A proline on the surface of the target, a VOC domain-containing protein, sits in a loop directly beside a tryptophan. The starting design, a 91-residue minibinder, lays the face of a β-sheet across this pair. Every structure and binding outcome described here comes from computational prediction, and none has been measured.

Target sequence: MNLNQITVAVTDVPRAIRFYQQLGLQLIVESLPDYARFCCPDGQASFSLSRAEQVPASQTLIYFECAELDQTVARLQAQGIEFSMLPTDQPWLWREAYLQDPDGNPLCLYHAGENRLNPPWRLN

Starting binder sequence: GLPGVRIIGEYRDKKGRFVFLVNVAARLAKKHLKDFERIANELKKDGYEVKAMESYFGEYFIRVVAPNEKEFEKAKKRFDKLVDELAKKIQ

Computed backbone of the complex, before any changes:
């Protein structure tokens, strides 16, 4: 099996479309006001928005890999997107930045290279 | 030892240096963050390269780099001793 699609709840689908297009996702399906789907142009994954009246706090962190993390974050900051953590090298050998979408869904932009699947402590 | 504190990796970095990576469970790190920060700082004072950070979920990670195997074994023993001292304080 392959994990390649995530759907998040948002209260305002058009607003969330603008945000995820700023992040670099490409809109491929739209059924306003209830639904949108994007592809992630640097890979094979898709990502969807589903309208909800309320978006409860999530304990799930959604990660988007960036080939040029620092450059991407700098561009997004210049466009007015706020980050709760700017790009930082982590002890687990990933470089990460944290932000939220307009509904408070937590997101991580990151770069890990070979350390995504093959960290030095990989089992097997 | 202290339940919730683990060495989750021992490896050689790109420069051939000896590294261990510690994970502290979020439930323990949230209660005792300053104590684990102090442990990381003690290892820095002993001369090891140390990178320590909270994860998004509140875990605490400590990565310790030693220049050779002898110093690596010393660093691990020092870390274990500091953790044992903390365990006695919080029991």
């Amino acid at each position: 099996m392959n994990l390649n699609q995530i759907t998040v709840a948002v209260t305002d689908v058009p607003r969330a479309i603008r945000f995820y297009q700023q992040l670099g996702l490409q809109l491929i399906v739209e059924s306003l006001p209830d639904y949108a789907r994007f592809c992630c142009p640097d890979g094979q994954a898709s990502f969807s928005l589903s309208r909800a009246e309320q978006v409860p706090a999530s304990q799930t962190l959604i990660y988007f890999e960036c080939a040029e993390l620092d450059q991407t974050v700098a561009r997004l900051q210049a466009q007015g997107i706020e980050f709760s953590m700017l790009p930082t090298d982590q002890p687990w050998l990933w470089r990460e930045a944290y932000l939220q979408d307009p509904d408070g869904n937590p997101l991580c932009l990151y770069h890990a290279g070979e350390n995504r699947l093959n960290p030095p402590w990989r089992l097997n | 030892g202290l339940p919730g504190v683990r060495i989750i990796g021992e490896y050689r970095d790109k420069k051939g240096r000896f590294v261990f990576l510690v994970n502290v469970a979020a439930r323990l790190a949230k209660k005792h963050l300053k104590d684990f920060e102090r442990i990381a700082n003690e290892l820095k004072k002993d001369g090891y390269e140390v990178k320590a950070m909270e994860s998004y979920f509140g875990e605490y990670f400590i990565r310790v780099v030693a220049p050779n195997e002898k110093e690596f074994e010393k660093a691990k023993k020092r870390f274990d001793k500091l953790v044992d001292e903390l365990a006695k304080k919080i029991q």

The proline and its neighbour are target Pro91 and Trp92. The site also takes in a second target loop, bearing Pro120 and Trp121, and a patch formed by target Leu61, Tyr98 and Pro106, which meets the binder loop carrying Tyr56 and Phe57. Each trial mutates the incumbent, meaning the best binder so far, and is judged against it.

## Trial 1: Y11L

With Y11L installed, the binder is predicted to be far inferior. Binder Tyr11, on the first strand, rests against target Pro120 and Trp121. The leucine variant yields no reliable model of the complex, so its contacts are unknown. A flat aromatic ring suits both proline and tryptophan, and leucine probably cannot supply the same surface.

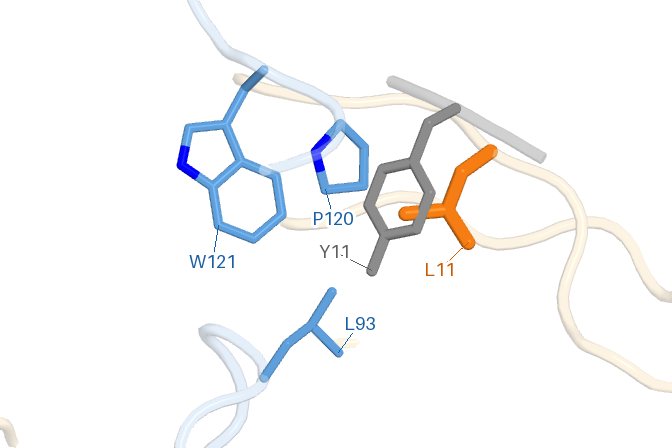
Y11L is shown near target Leu93, Pro120 and Trp121, with the old side chain in gray, the new one in orange and the target's residues in blue. Here and below, any dashes link polar atoms that lie close in one sampled model; the description keeps to bonds found in a majority of the models.

## Trial 2: I8M

One would expect the I8M variant to bind about as tightly as the incumbent. Binder Ile8, also on the first strand, only grazes target Trp121. Methionine makes fuller contact with it, and binder Tyr11 picks up target Leu93. These additions bring no clear benefit, so Ile8 stays.

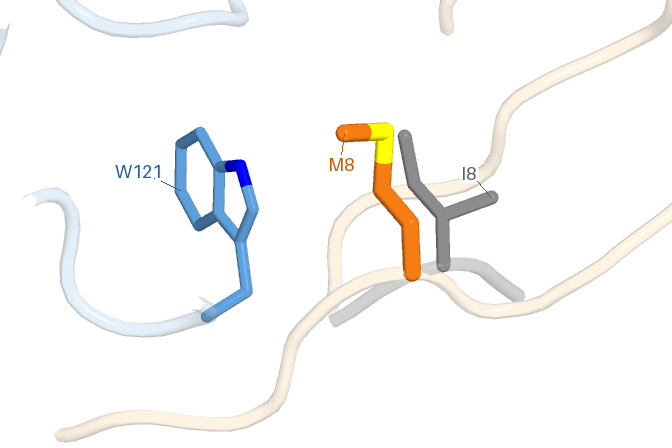
The I8M mutation is shown beside target Trp121.

## Trial 3: L21P/F57L

Consider L21P/F57L. Its predicted affinity is lower than the incumbent's. Binder Leu21, on the second strand, touches both target Pro91 and Trp121, while binder Phe57 leans on target Leu61. The double mutant cannot be placed on the target with confidence. Proline lacks the backbone NH used in strand pairing and may disturb the sheet, but the smaller side chain at position 57 could also contribute.

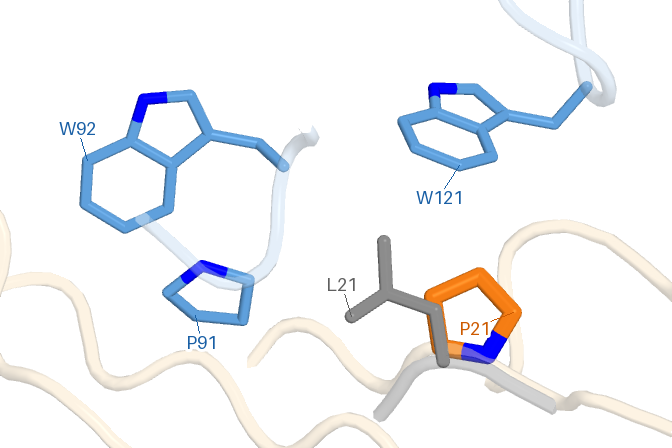
L21P appears with target Pro91, Trp92 and Trp121.

## Trial 4: Y11V/R63W

With Y11V/R63W in place, the design is modelled as a much poorer binder. It gives up the tyrosine ring that meets target Pro120 and Trp121. It also loses Arg63, on the fourth strand, which lies against target Pro91 and hydrogen-bonds to its backbone. No trustworthy bound arrangement emerges, and the damage cannot be divided between the mutations.

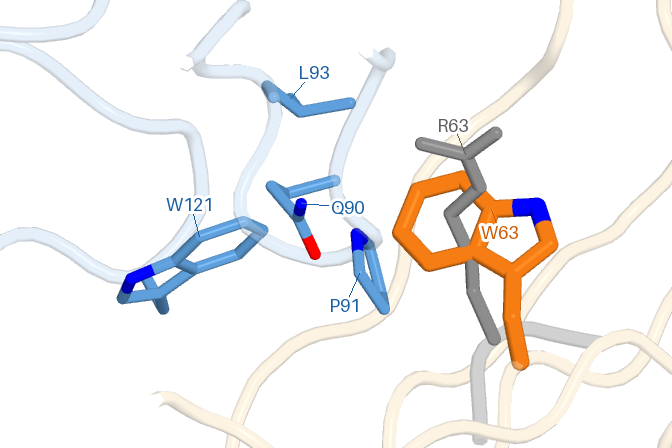
R63W is drawn with target Gln90, Pro91, Leu93 and Trp121.

## Trial 5: Y11I

The Y11I variant is expected to bind more weakly than the incumbent. Isoleucine still reaches target Pro120 and Trp121, so the identity of its partners does not explain the loss. The likely difference is the quality of the fit, since a short, branched side chain covers those rings less well than tyrosine does.

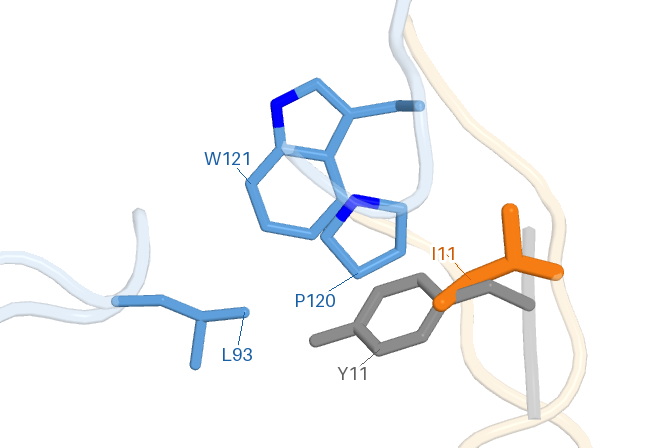
Y11I is seen next to target Leu93, Pro120 and Trp121.

## Trial 6: I8V

Consider I8V. Computed affinity is neither appreciably raised nor lowered. Valine, like isoleucine, merely brushes target Trp121, so the carbon removed seems to contribute little at the interface. The starting design remains the incumbent.

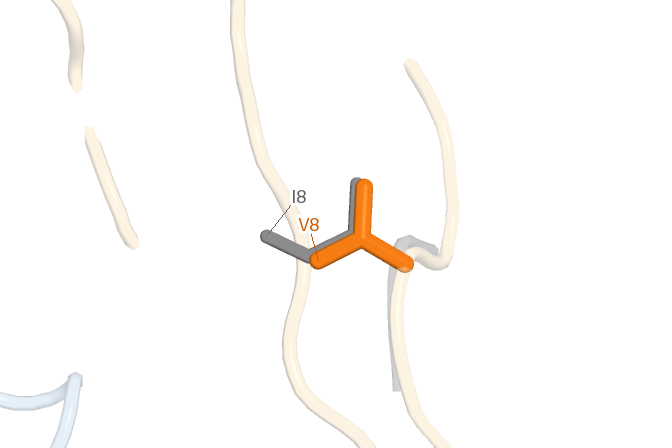
I8V is shown with no target residue near enough to be drawn.

## Trial 7: K51L

With K51L installed, the binder is predicted to be superior. Binder Lys51, on the third strand, contacts target Pro91 and donates a hydrogen bond to the backbone of target Asp89. Leucine forfeits that bond but keeps the proline contact, and binder Met53 now reaches target Thr88.

An exposed hydrogen bond is often worth little because water competes for it. A less flexible, nonpolar side chain plausibly makes a better partner for the proline ring. K51L is carried forward.

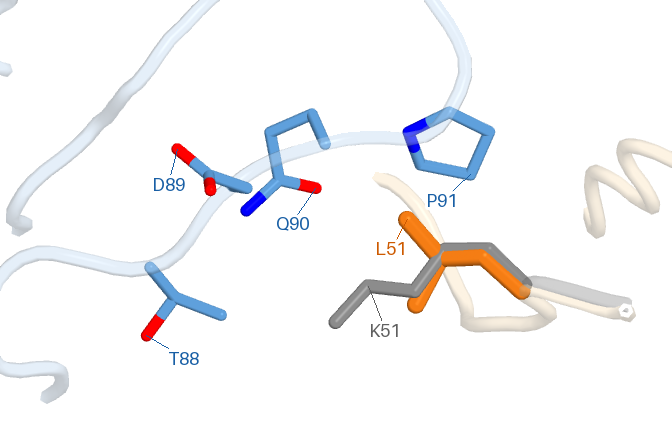
K51L appears alongside target Thr88, Asp89, Gln90 and Pro91.

## Trial 8: F57Y

One would expect the F57Y variant to hold the target about as tightly as the new incumbent. Tyrosine preserves the binder loop's contact with target Leu61, adds one with target Gln59, and hydrogen-bonds to the backbone of both. Meanwhile, binder Met53 loses target Thr88. The new bonds may only repay that loss and the cost of shedding water. Phe57 is retained.

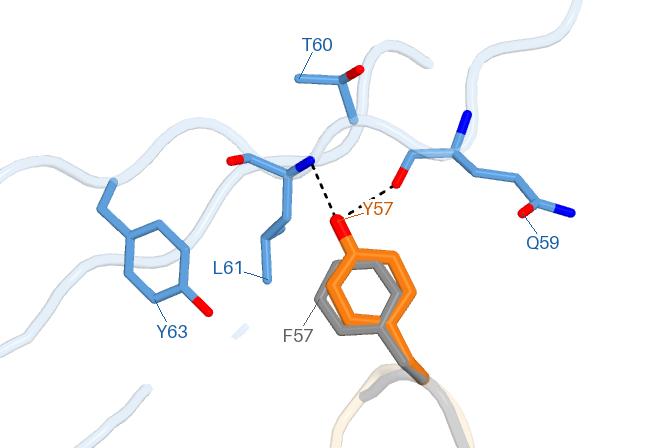
F57Y is shown with target Gln59, Thr60, Leu61 and Tyr63.

## Trial 9: Y11I

Consider Y11I again, now in the binder carrying Leu51. Predicted affinity falls sharply. Whereas Tyr11 sits against target Pro120 and Trp121, the isoleucine variant this time has no dependable placement. The mutation is unfavorable in both backgrounds, though the contacts do not reveal why the penalty is larger here.

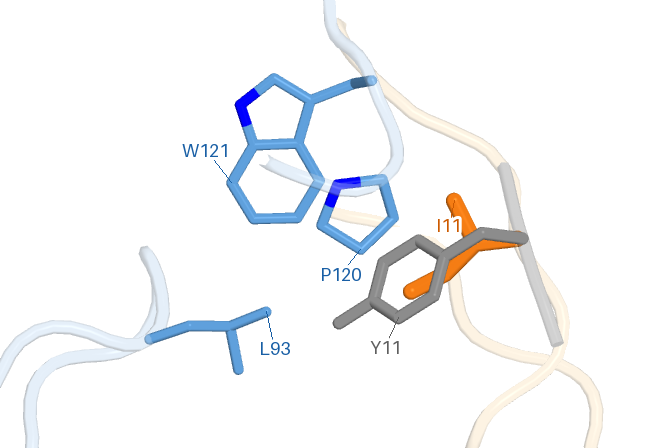
Y11I is drawn beside target Leu93, Pro120 and Trp121.

## Trial 10: L51V

With L51V, the design is computed to be an inferior binder. Binder Leu51 sits against target Pro91, but valine hardly reaches it. Being nonpolar is apparently not enough at this position, where the side chain also needs sufficient length.

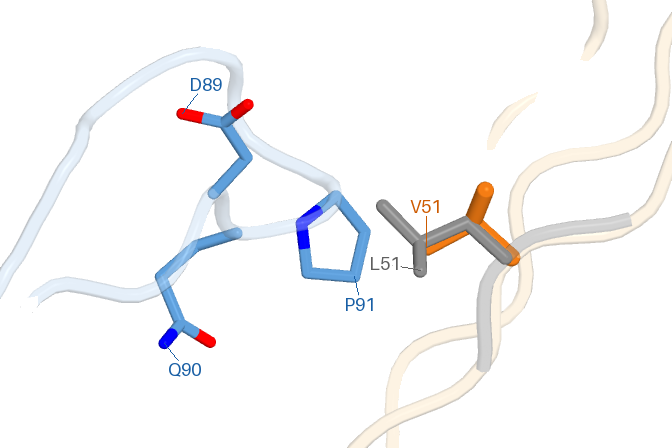
L51V is seen with target Asp89, Gln90 and Pro91.

## Trial 11: F61L

The F61L variant is expected to bind roughly as well as the incumbent. Binder Phe61, on the fourth strand, meets target Pro91 and Trp92, and leucine maintains both contacts. An aromatic ring seems dispensable here, but with no clear gain the incumbent keeps Phe61.

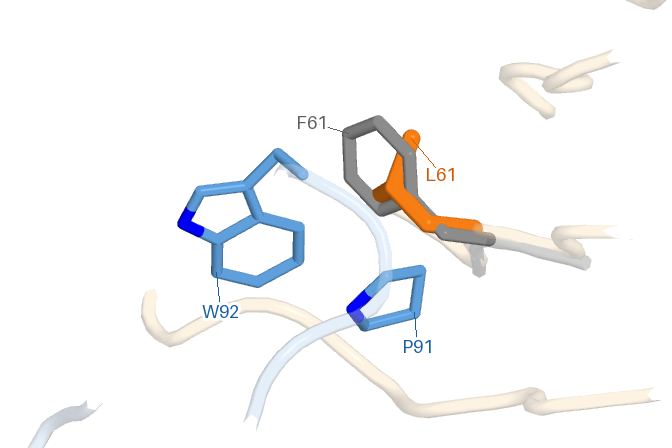
F61L appears next to target Pro91 and Trp92.

## Trial 12: L51W/F57W

Consider L51W/F57W. Modelled affinity is lowered. Binder Trp51 spreads beyond target Pro91 to Asp89 and Gln90, and binder Trp57 extends beyond target Leu61 to Gln59 and Thr60. However, binder Met53 leaves target Thr88, and binder Arg63 no longer packs against target Pro91. The bulky rings may win their contacts at their neighbours' expense, although neither mutation can be blamed individually.

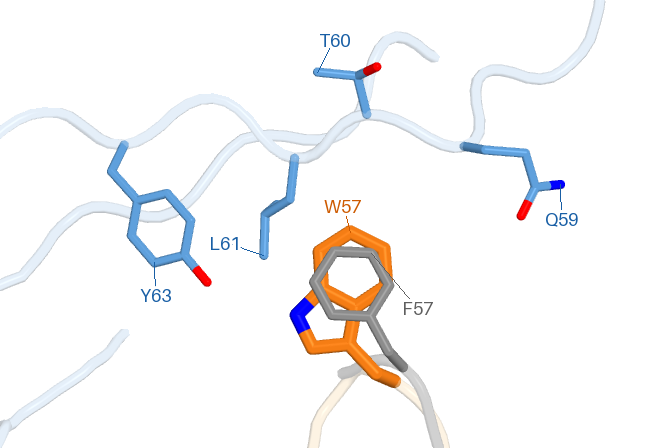
F57W is shown among target Gln59, Thr60, Leu61 and Tyr63.

## Trial 13: I8L/Y11W

With I8L/Y11W installed, the prediction is for a better binder. Binder Leu8 skims target Trp121 much as isoleucine does. Binder Trp11 keeps target Pro120 and Trp121 and adds target Leu93, while binder Arg63 gains a hydrogen bond to the backbone of target Gln90.

A broader aromatic surface joining these parts of the target is a reasonable explanation, consistent with the poor showing of aliphatic residues at position 11. Neither mutation is tested alone, however, so the gain belongs to the pair. Both join Leu51 in the incumbent.

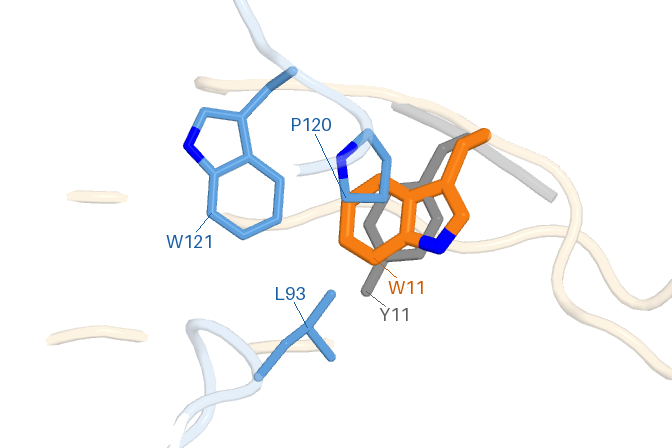
Y11W is drawn with target Leu93, Pro120 and Trp121.

## Trial 14: S55I

One would expect the S55I variant to bind far more weakly. Binder Ser55 lies on the third strand, just before the loop, and touches target Trp92. Isoleucine does too, but the surrounding contacts shift. Binder Met53 trades target Thr88 for Gln90 and Trp92, binder Phe57 gains target Gln59, and binder Tyr56 loses target Tyr98. This suggests that the larger, branched side chain fits only by displacing its neighbours.

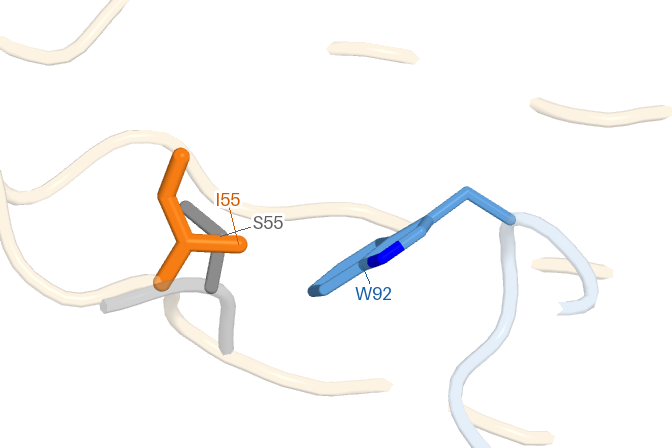
S55I is shown beside target Trp92.

## Trial 15: G9M

Consider G9M. Predicted affinity is greatly lowered. Binder Gly9, on the first strand, has only a glancing contact with target Trp121, whereas methionine presses against it. That added contact does not itself explain the loss. One possibility is that glycine leaves room the target's indole ring needs to settle onto the sheet.

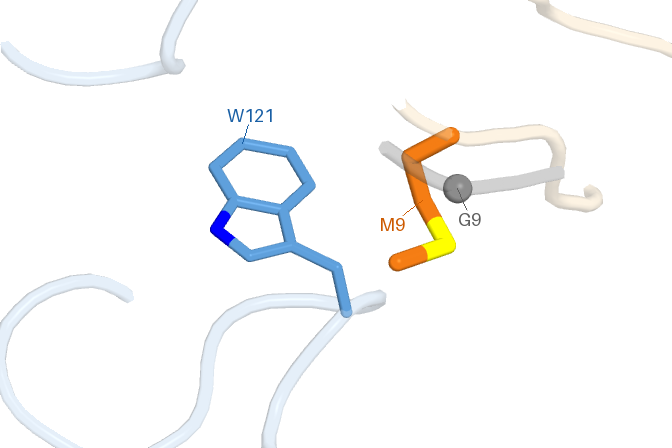
G9M appears with target Trp121.

## Trial 16: L51Y

With L51Y in place, the binder is predicted to be inferior. In the current incumbent, Leu51 lies against target Gln90 and Pro91. Tyrosine retains only a marginal contact with the proline, and binder Met53 loses target Thr88. Taken with the valine result, this suggests that leucine's advantage lies in its shape and intermediate size.

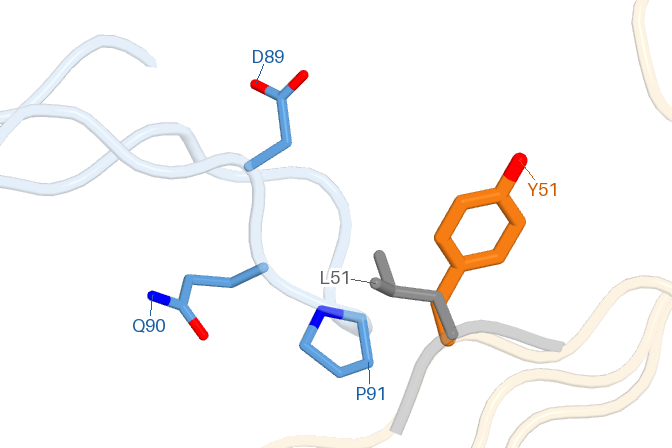
L51Y is seen near target Asp89, Gln90 and Pro91.

## Trial 17: F61A

The F61A variant is expected to bind about as tightly as the incumbent. Even alanine remains in contact with target Pro91 and Trp92. Together with F61L, this implies that the outer part of the phenylalanine adds little net benefit. The incumbent is unchanged.

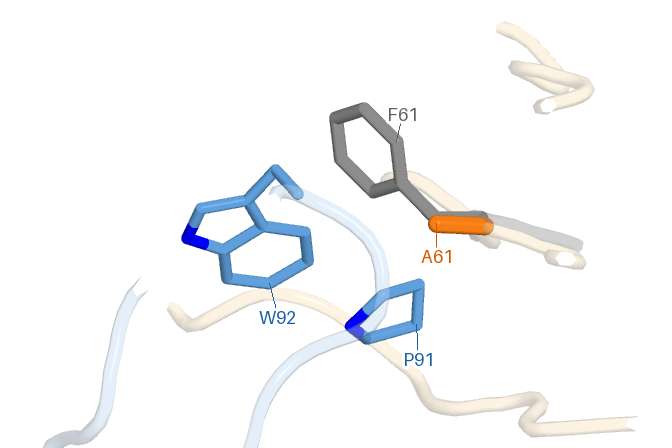
F61A is drawn next to target Pro91 and Trp92.

## Trial 18: M53A

Consider M53A. Relative to the incumbent, computed affinity is raised. Binder Met53, on the third strand, contacts target Thr88 and Pro91. Alanine keeps only the proline, while binder Phe57 gains target Gln59. Removing a long, flexible side chain may let the sheet and its loop seat more comfortably. M53A is kept.

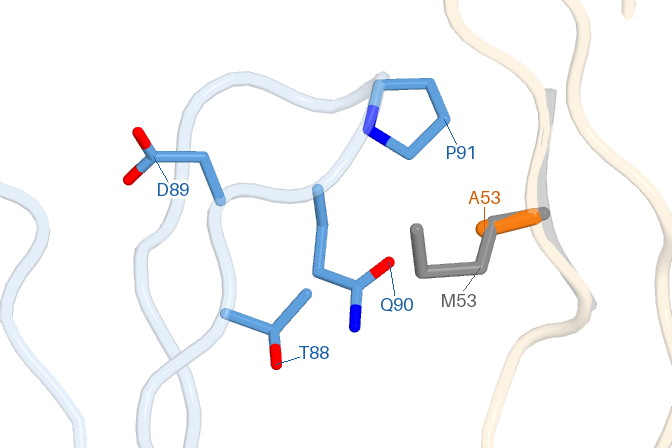
M53A is shown with target Thr88, Asp89, Gln90 and Pro91.

## The resulting design

The best design overall carries I8L/Y11W/K51L/M53A. It is predicted to bind far better than the starting design, and its interface is modelled with confidence.

Final binder sequence: GLPGVRILGEWRDKKGRFVFLVNVAARLAKKHLKDFERIANELKKDGYEVLAAESYFGEYFIRVVAPNEKEFEKAKKRFDKLVDELAKKIQ

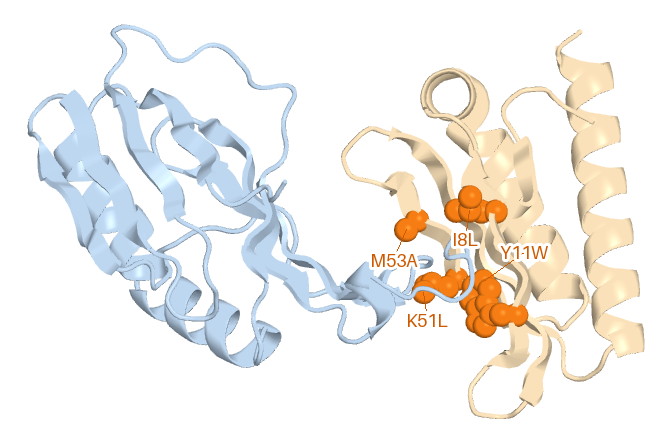
The whole final complex is shown with the target in pale blue, the binder in pale orange and the side chains changed by I8L/Y11W/K51L/M53A as orange spheres.

## What this target wants

The predictions favor a large aromatic residue at binder position 11, facing target Leu93, Pro120 and Trp121. Tryptophan, introduced together with Leu8, fares best. Around target Pro91, they favor a medium-sized nonpolar leucine at binder position 51 and a small alanine at 53. Small residues are also preferred opposite the target's tryptophans, with binder Gly9 by target Trp121 and binder Ser55 by target Trp92.

Binder Leu21 bridges target Pro91 and Trp121, binder Arg63 hydrogen-bonds to the backbone of target Gln90 and Pro91, and binder Tyr56 covers target Leu61, Tyr98 and Pro106. These contacts argue for keeping all three, although none is mutated alone. There is more freedom at binder position 8, which accepts several aliphatic side chains, at 57, which takes phenylalanine or tyrosine, and at 61, which tolerates leucine or alanine.

The predictions advise against aliphatic residues at binder position 11, added bulk at 9 or 55, and valine or tyrosine at 51. Proline at 21 and tryptophan at 51, 57 or 63 are suspect, but only on the evidence of paired mutations. Across this site, modelled binding depends more on matching each side chain to the available space than on adding contacts or hydrogen bonds.